Biochemist: The binder covers a mostly helical surface of a bacterial addiction module antidote protein, where hydrophobic and acidic side chains lie together.

Target: MNHDTTPFDTAEYLKTPEDMANYLDACLEEDSGDGALVRAALNDIARAYGMTQIARDTGLGRESLYKAFGATGNPEFTTVMKVMRAIGLKLHASTR

Starting minibinder: MEEFVEYLKSKFPDIRIHVFPQPDGGYFVVIFAFDKEGNLVILVADPKNDEDWRYLIEEAEKIQ

This is the structural model for those sequences.
């Protein structure tokens, strides 16, 4: 194996819904509060799940999804909720 | 597993490690670390044996 010189792609390790949820939880815990890490996590999860299927289920364009969750994106909260629903993820709140 | 996590924490004091046990006896691991320029780098792995854990450590060491 000599692939370790390329950028690490988190999406390749997100194989089950449980992995996706655990990854999102880890990113929620570590996010500074500005949501950038959470947006990046959702981008990775969406890519692992399938952007085409998410676009179909949400009614959003694939390019719009890539833009919204990309490094400079600022998706509307409704977009975030639609994507989470399409993937089968639910938000829970706790006091931390 | 604790041995490898403790090694990483001792080598990289600012590292953040999240470990999720898997039904098959392995683990799903998420690592948050900072590179030399201060950028956040995320590593994700599913180590199932000592070799997988050693590979994960090698990847983390590349971040420095």
């Amino acid at each position: 194996m000599n692939h370790d010189t390329t950028p690490f792609d988190t999406a390749e390790y997100l194989k089950t819904p449980e992995d996706m949820a655990n990854y999102l939880d880890a990113c929620l815990e570590e996010d500074s509060g500005d949501g950038a890490l959470v947006r990046a996590a959702l981008n990775d999860i969406a890519r692992a799940y399938g952007m085409t299927q998410i676009a179909r289920d949400t009614g959003l364009g694939r390019e719009s999804l890539y833009k919204a969750f990309g490094a400079t994106g600022n998706p509307e909260f409704t977009t975030v909720m639609k994507v989470m629903r399409a993937i089968g993820l639910k938000l829970h709140a706790s006091t931390r | 597993m604790e041995e490898f996590v403790e090694y990483l924490k001792s080598k990289f004091p600012d590292i953040r490690i999240h470990v999720f046990p898997q039904p098959d006896g392995g683990y799903f691991v998420v690592i948050f670390a900072f590179d030399k320029e201060g950028n956040l780098v995320i590593l994700v792995a599913d180590p199932k044996n000592d070799e997988d854990w050693r590979y994960l450590i090698e990847e983390a060491e590349k971040i420095q």

What meets that surface?

Structural biologist: Mainly three binder strands. All structures and binding changes here are computed, not measured, and reflect how a model judges each interface.

Biochemist: What happens to the binder with tyrosine in place of Phe28 and isoleucine in place of Phe32?

Structural biologist: The predicted effect is strongly negative. Originally, Phe28 lies against target Leu14, Asp19, Asn22 and Tyr23, while Phe32 covers target Ala26, Cys27, Glu30 and Leu37. The mutant cannot be placed reliably, and either mutation could be responsible.

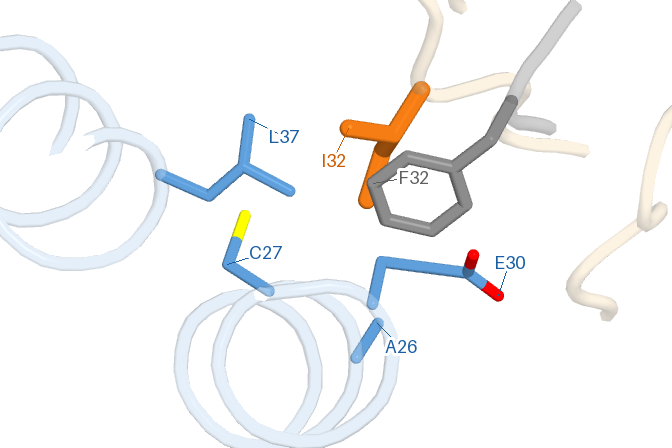
Isoleucine (orange) in place of Phe32 (gray), with target Ala26, Cys27, Glu30 and Leu37 (blue). Here and below, any dashes link polar atoms that lie close in one sampled model; the description keeps to bonds found in a majority of the models.

Biochemist: And threonine in place of Phe20, histidine in place of Leu43 and lysine in place of Ala45?

Structural biologist: That is predicted to be harmful. Position 20 still meets target Asn22 and Lys45 leans on target Tyr13, but position 43 nearly loses target Phe8, perhaps sacrificing hydrophobic packing.

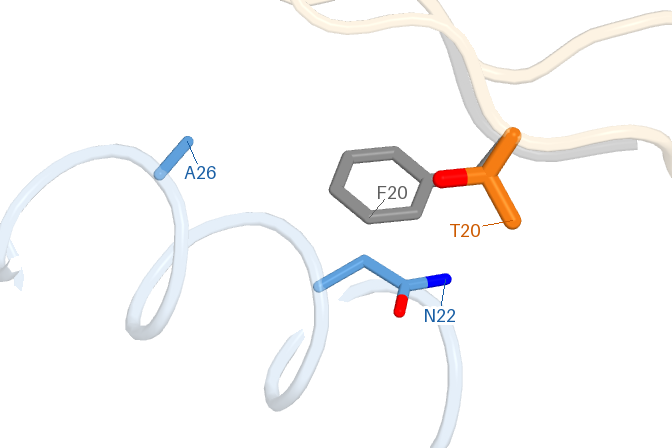
Threonine in place of Phe20, near target Asn22 and Ala26.

Biochemist: Methionine in place of Ile42, with tryptophan in place of Val44?

Structural biologist: The pair is predicted to be very harmful, leaving no dependable pose. Val44 nestles among target Thr10, Tyr13 and Tyr23, where tryptophan may be too bulky.

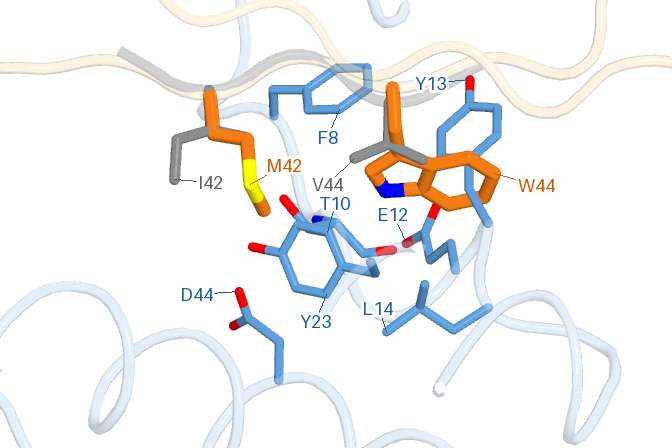
Binder Trp44 and Met42 on the earlier pose, with target Thr10, Tyr13 and Tyr23.

Biochemist: What about tyrosine in place of Phe20, valine in place of Phe32 and phenylalanine in place of Leu43?

Structural biologist: Their predicted effect is sharply negative. Tyr20 adds a hydrogen bond to target Asn22's backbone, and Phe43 retains target Phe8. However, the shorter Val32 reaches only target Glu30, and that lost packing is the likely cost.

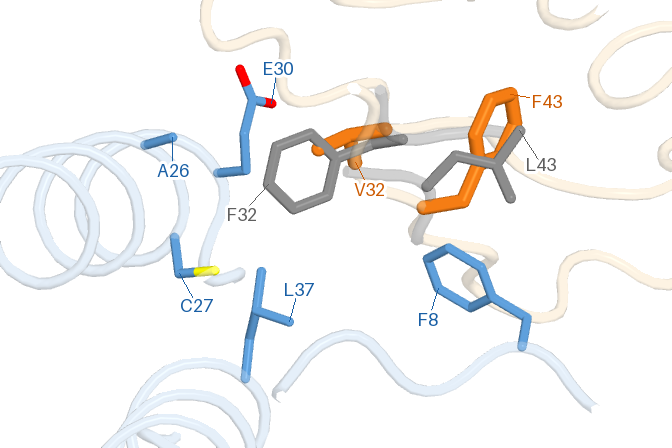
Binder Val32 and Phe43, with target Phe8, Ala26, Cys27, Glu30 and Leu37.

Biochemist: Isoleucine in place of His18, arginine in place of Gln22 and alanine in place of Phe28?

Structural biologist: These are predicted to be severely harmful. His18 and Gln22 normally hydrogen-bond to target Glu30 and Asp19 respectively, and alanine removes Phe28's ring. Without a trustworthy pose, the cause stays open.

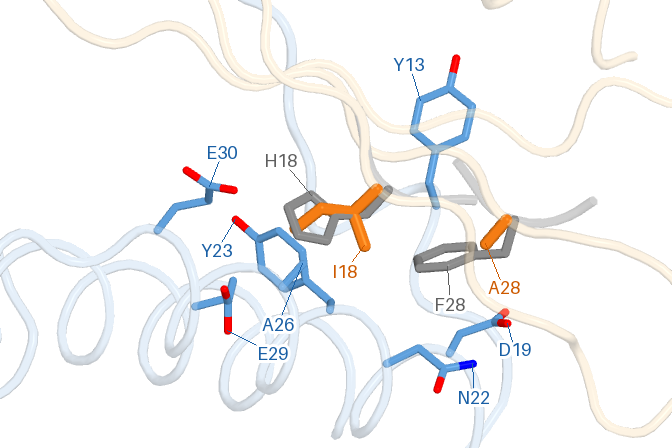
Binder Ile18 and Ala28 on the earlier pose, with target Asp19, Tyr23 and Glu30.

Biochemist: Tyrosine in place of Phe20, plus aspartate in place of Phe32?

Structural biologist: The predicted effect is very negative, and the binder's placement is uncertain. Aspartate would put negative charge beside target Glu30 and hydrophobic Leu37, probably suiting neither.

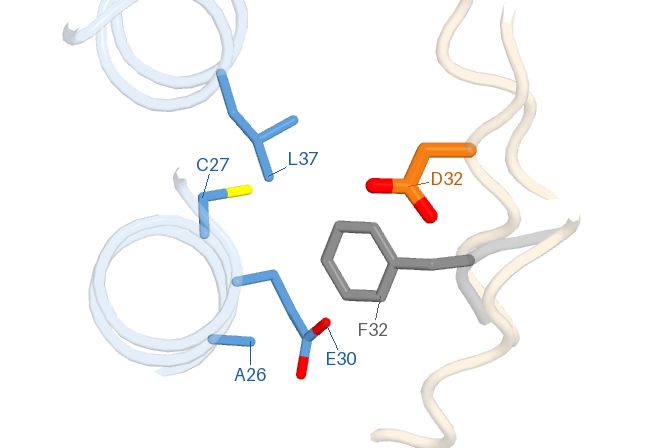
Aspartate in place of Phe32, near target Glu30 and Leu37.

Biochemist: How about tryptophan in place of Phe32, valine in place of Leu40 and methionine in place of Ile42?

Structural biologist: This mutant is predicted to be highly harmful and yields no convincing complex. Phe32 and Leu40 both rest on target Leu37, which Ile42 grazes, so reshaping all three may spoil a shared fit.

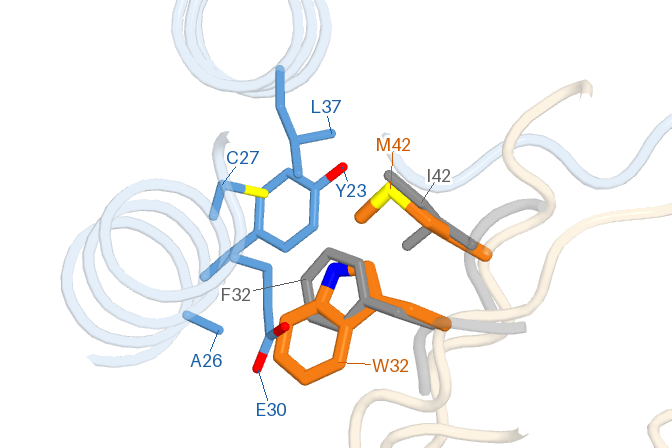
Binder Trp32 and Met42 on the earlier pose, with target Tyr23, Cys27 and Leu37.

Biochemist: And tyrosine in place of both His18 and Phe20?

Structural biologist: The predicted effect is positive, making this the best design so far, and both mutations carry forward. Tyr18 preserves histidine's packing against target Ala26, Glu29 and Glu30, and its hydrogen bond to Glu30. Tyr20 keeps packing against target Asn22 while bonding to its backbone, a plausible source of the gain.

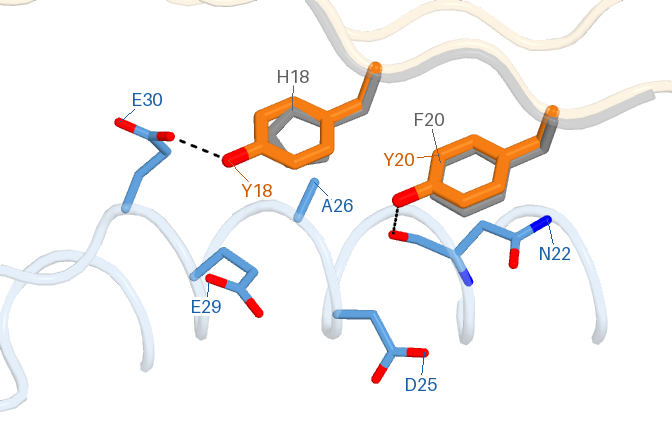
Binder Tyr18 and Tyr20, with target Asn22, Ala26, Glu29 and Glu30.

Biochemist: From there, leucine in place of Tyr20, tyrosine in place of Pro47 and tryptophan in place of Tyr55?

Structural biologist: Together they are predicted to be very harmful, with no reliable pose. Leucine cannot form Tyr20's hydrogen bond. Tyr55 ordinarily meets target His3, while Pro47 has no lasting contact but may shape its loop.

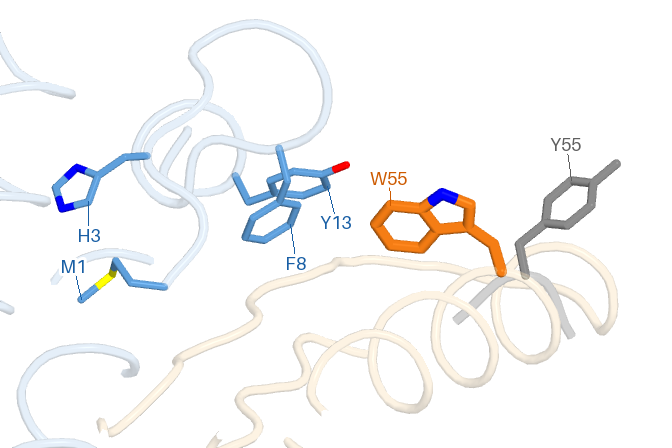
Tryptophan in place of Tyr55, with target His3, Phe8 and Tyr13.

Biochemist: Valine in place of Phe32 and histidine in place of Tyr55?

Structural biologist: Here the predicted effect is negative. The binder shifts, bringing His55 against target Phe8 and Ile42 against target Leu37. These contacts apparently fail to compensate for Val32 retaining only target Glu30.

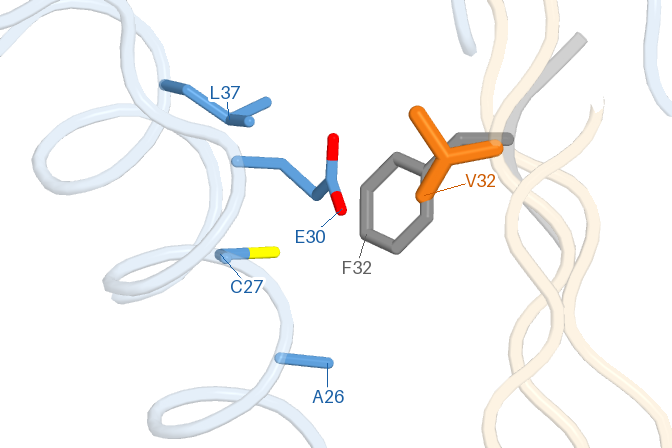
Valine in place of Phe32, with target Ala26, Cys27, Glu30 and Leu37.

Biochemist: Valine in place of Arg16, with glutamine in place of both Tyr18 and Tyr20?

Structural biologist: That has a strongly negative predicted effect. The new contacts are uncertain, but the first strand loses two rings and the arginine that forms a salt bridge with target Glu30.

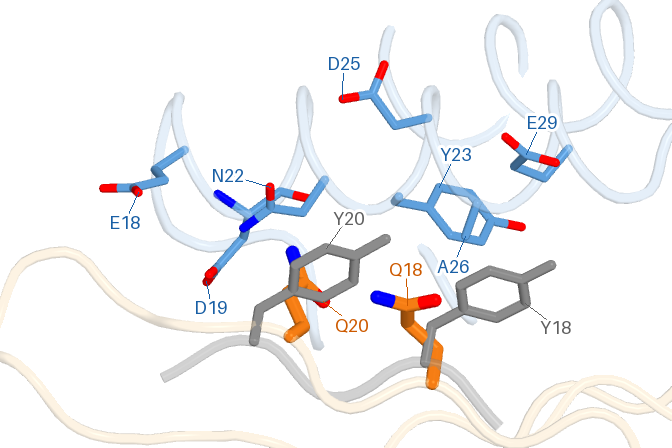
Binder Gln18 and Gln20 on the earlier pose, with target Asn22, Ala26 and Glu29.

Biochemist: Asparagine in place of both Tyr20 and Phe28, and histidine in place of Tyr55?

Structural biologist: This is predicted to be severely harmful, and no clear pose emerges. Small polar side chains probably cannot replace the aromatic packing around target Asn22 and Tyr23.

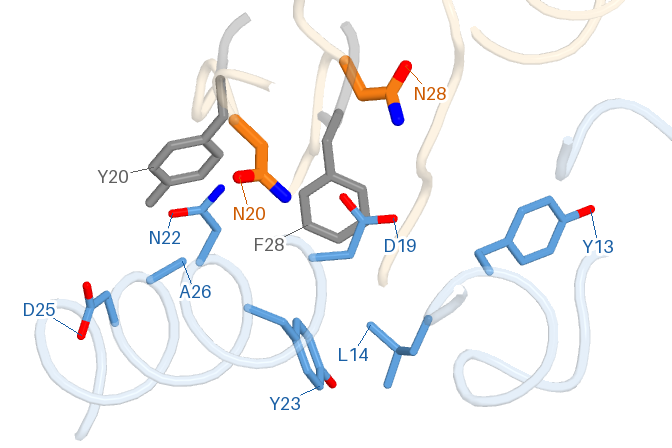
Binder Asn20 and Asn28 on the earlier pose, with target Leu14, Asn22 and Tyr23.

Biochemist: Glutamate in place of Val44 and aspartate in place of Glu59?

Structural biologist: The predicted effect is heavily negative, without a credible placement. Glu59 only brushes target Thr6, so I suspect the charge at position 44, beside target Tyr13 and Tyr23.

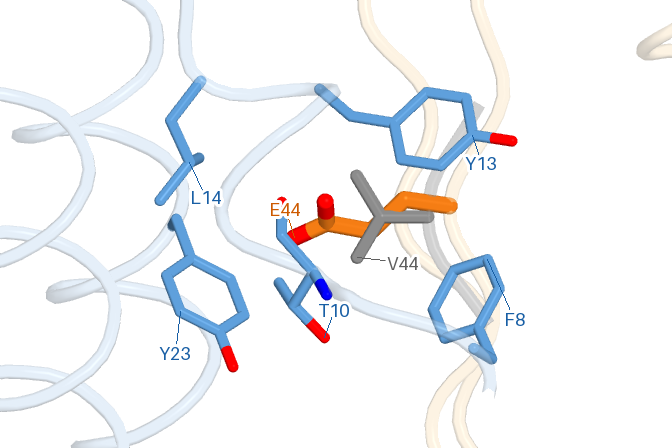
Glutamate in place of Val44, near target Thr10, Tyr13 and Tyr23.

Biochemist: Leucine in place of Val44, lysine in place of Glu59 and tyrosine in place of Lys62?

Structural biologist: These are predicted to be harmless but bring no clear gain, so they are not kept. In a shifted pose, Leu44 holds valine's contacts and adds target Leu14, suggesting room for modest growth. Lys59 skims target Tyr13, and Tyr62 makes no persistent contact.

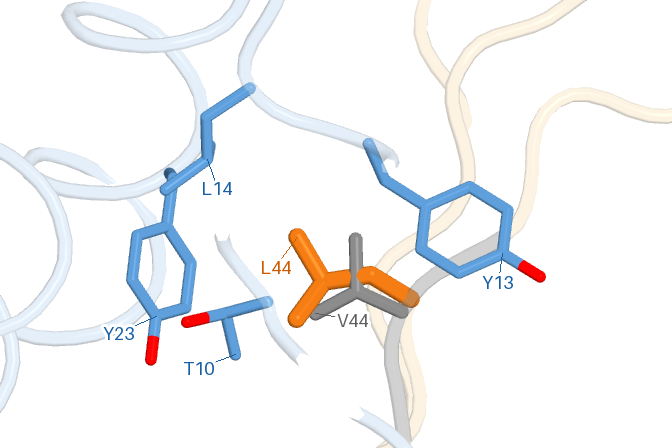
Leucine in place of Val44, with target Thr10, Tyr13, Leu14 and Tyr23.

Biochemist: What of valine in place of Phe28, lysine in place of Asp46 and serine in place of Tyr55?

Structural biologist: They are predicted to be very harmful. Val28 retains only target Asn22, Ser55 loses target His3, and position 46 switches its salt bridge from target Lys15 to Asp19. As the binder shifts, its Gln22 loses a hydrogen bond and its Tyr20 bonds to target Ala26's backbone instead. Reduced packing may be the main cost.

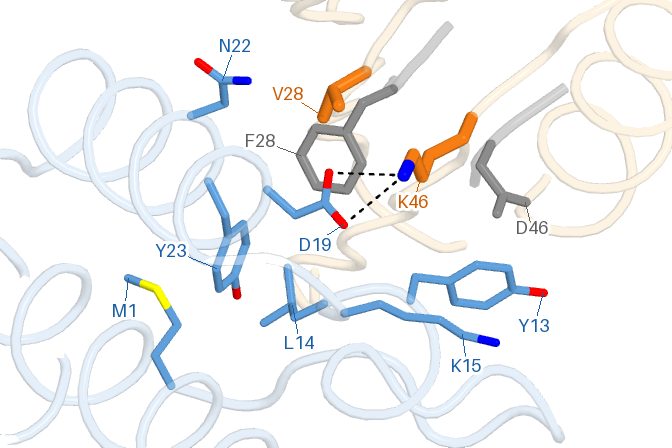
Binder Val28 and Lys46, with target Lys15, Asp19, Asn22 and Tyr23.

Biochemist: Glutamine in place of Tyr20 and threonine in place of Leu43?

Structural biologist: Their predicted effect is strongly negative, and the pose is unresolved. In the best design so far, Leu43 merely grazes target Asn2, so losing Tyr20's ring may matter more, though neither mutation is isolated.

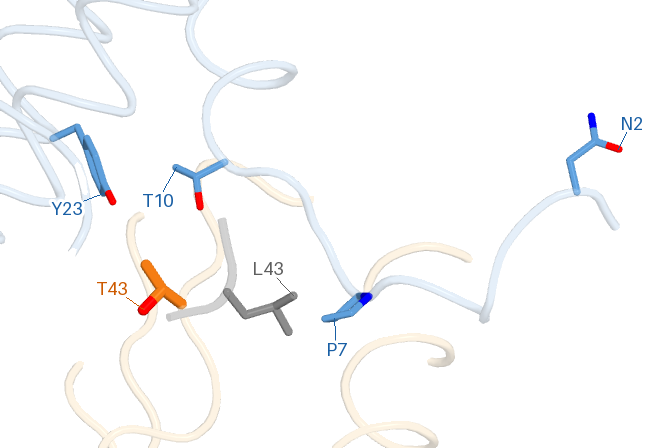
Threonine in place of Leu43, with target Asn2, Pro7, Thr10 and Tyr23.

Biochemist: Histidine in place of both Tyr18 and Asp46, and arginine in place of Glu59?

Structural biologist: This combination is predicted to be helpful and is kept. The restored His18 makes the same contacts as tyrosine. His46 trades the salt bridge with target Lys15 for packing against it and a hydrogen bond to target Asp19, while Arg59 lightly touches target Phe8 and Tyr13. Position 46 may explain the gain, but the mutations come together.

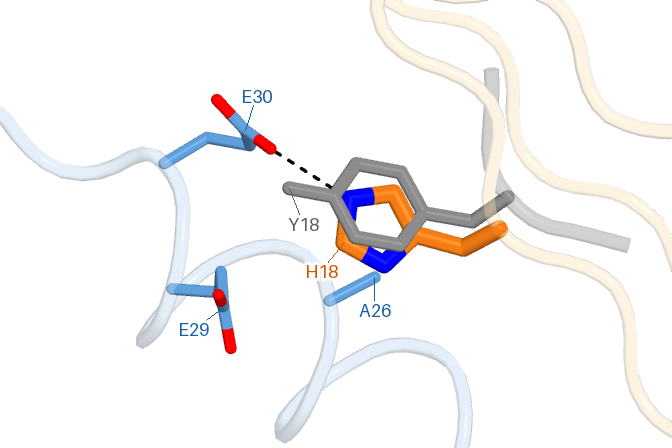
Histidine in place of Tyr18, with target Ala26, Glu29 and Glu30.

Biochemist: Which design is best overall?

Structural biologist: That last mutant, which is predicted to bind better than the start and differs from it by Tyr20, His46 and Arg59.

Its sequence: MEEFVEYLKSKFPDIRIHVYPQPDGGYFVVIFAFDKEGNLVILVAHPKNDEDWRYLIERAEKIQ

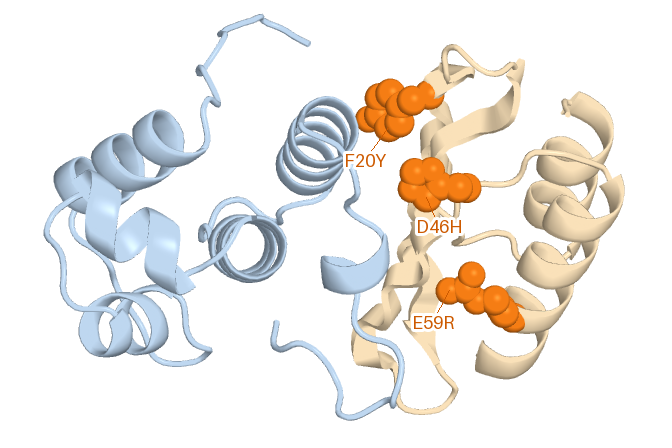
The final complex, with the target pale blue, the binder pale orange and mutated side chains as orange spheres.

Biochemist: So what does this target want from a binder?

Structural biologist: The predictions favor a hydrophobic center: binder Phe28 and Val30 against target Tyr23, binder Phe32 and Leu40 against target Leu37, and valine or leucine at binder position 44. Around it, they favor binder Arg16 and histidine or tyrosine at position 18 for target Glu30, binder Tyr20 for the backbone of target Asn22, and probably binder His46 for target Lys15 and Asp19.

They disfavor replacing the binder's Phe28 or Phe32, losing the ring at position 20, and putting glutamate or tryptophan at position 44. Each of these lessons is inferred from mutants carrying several mutations.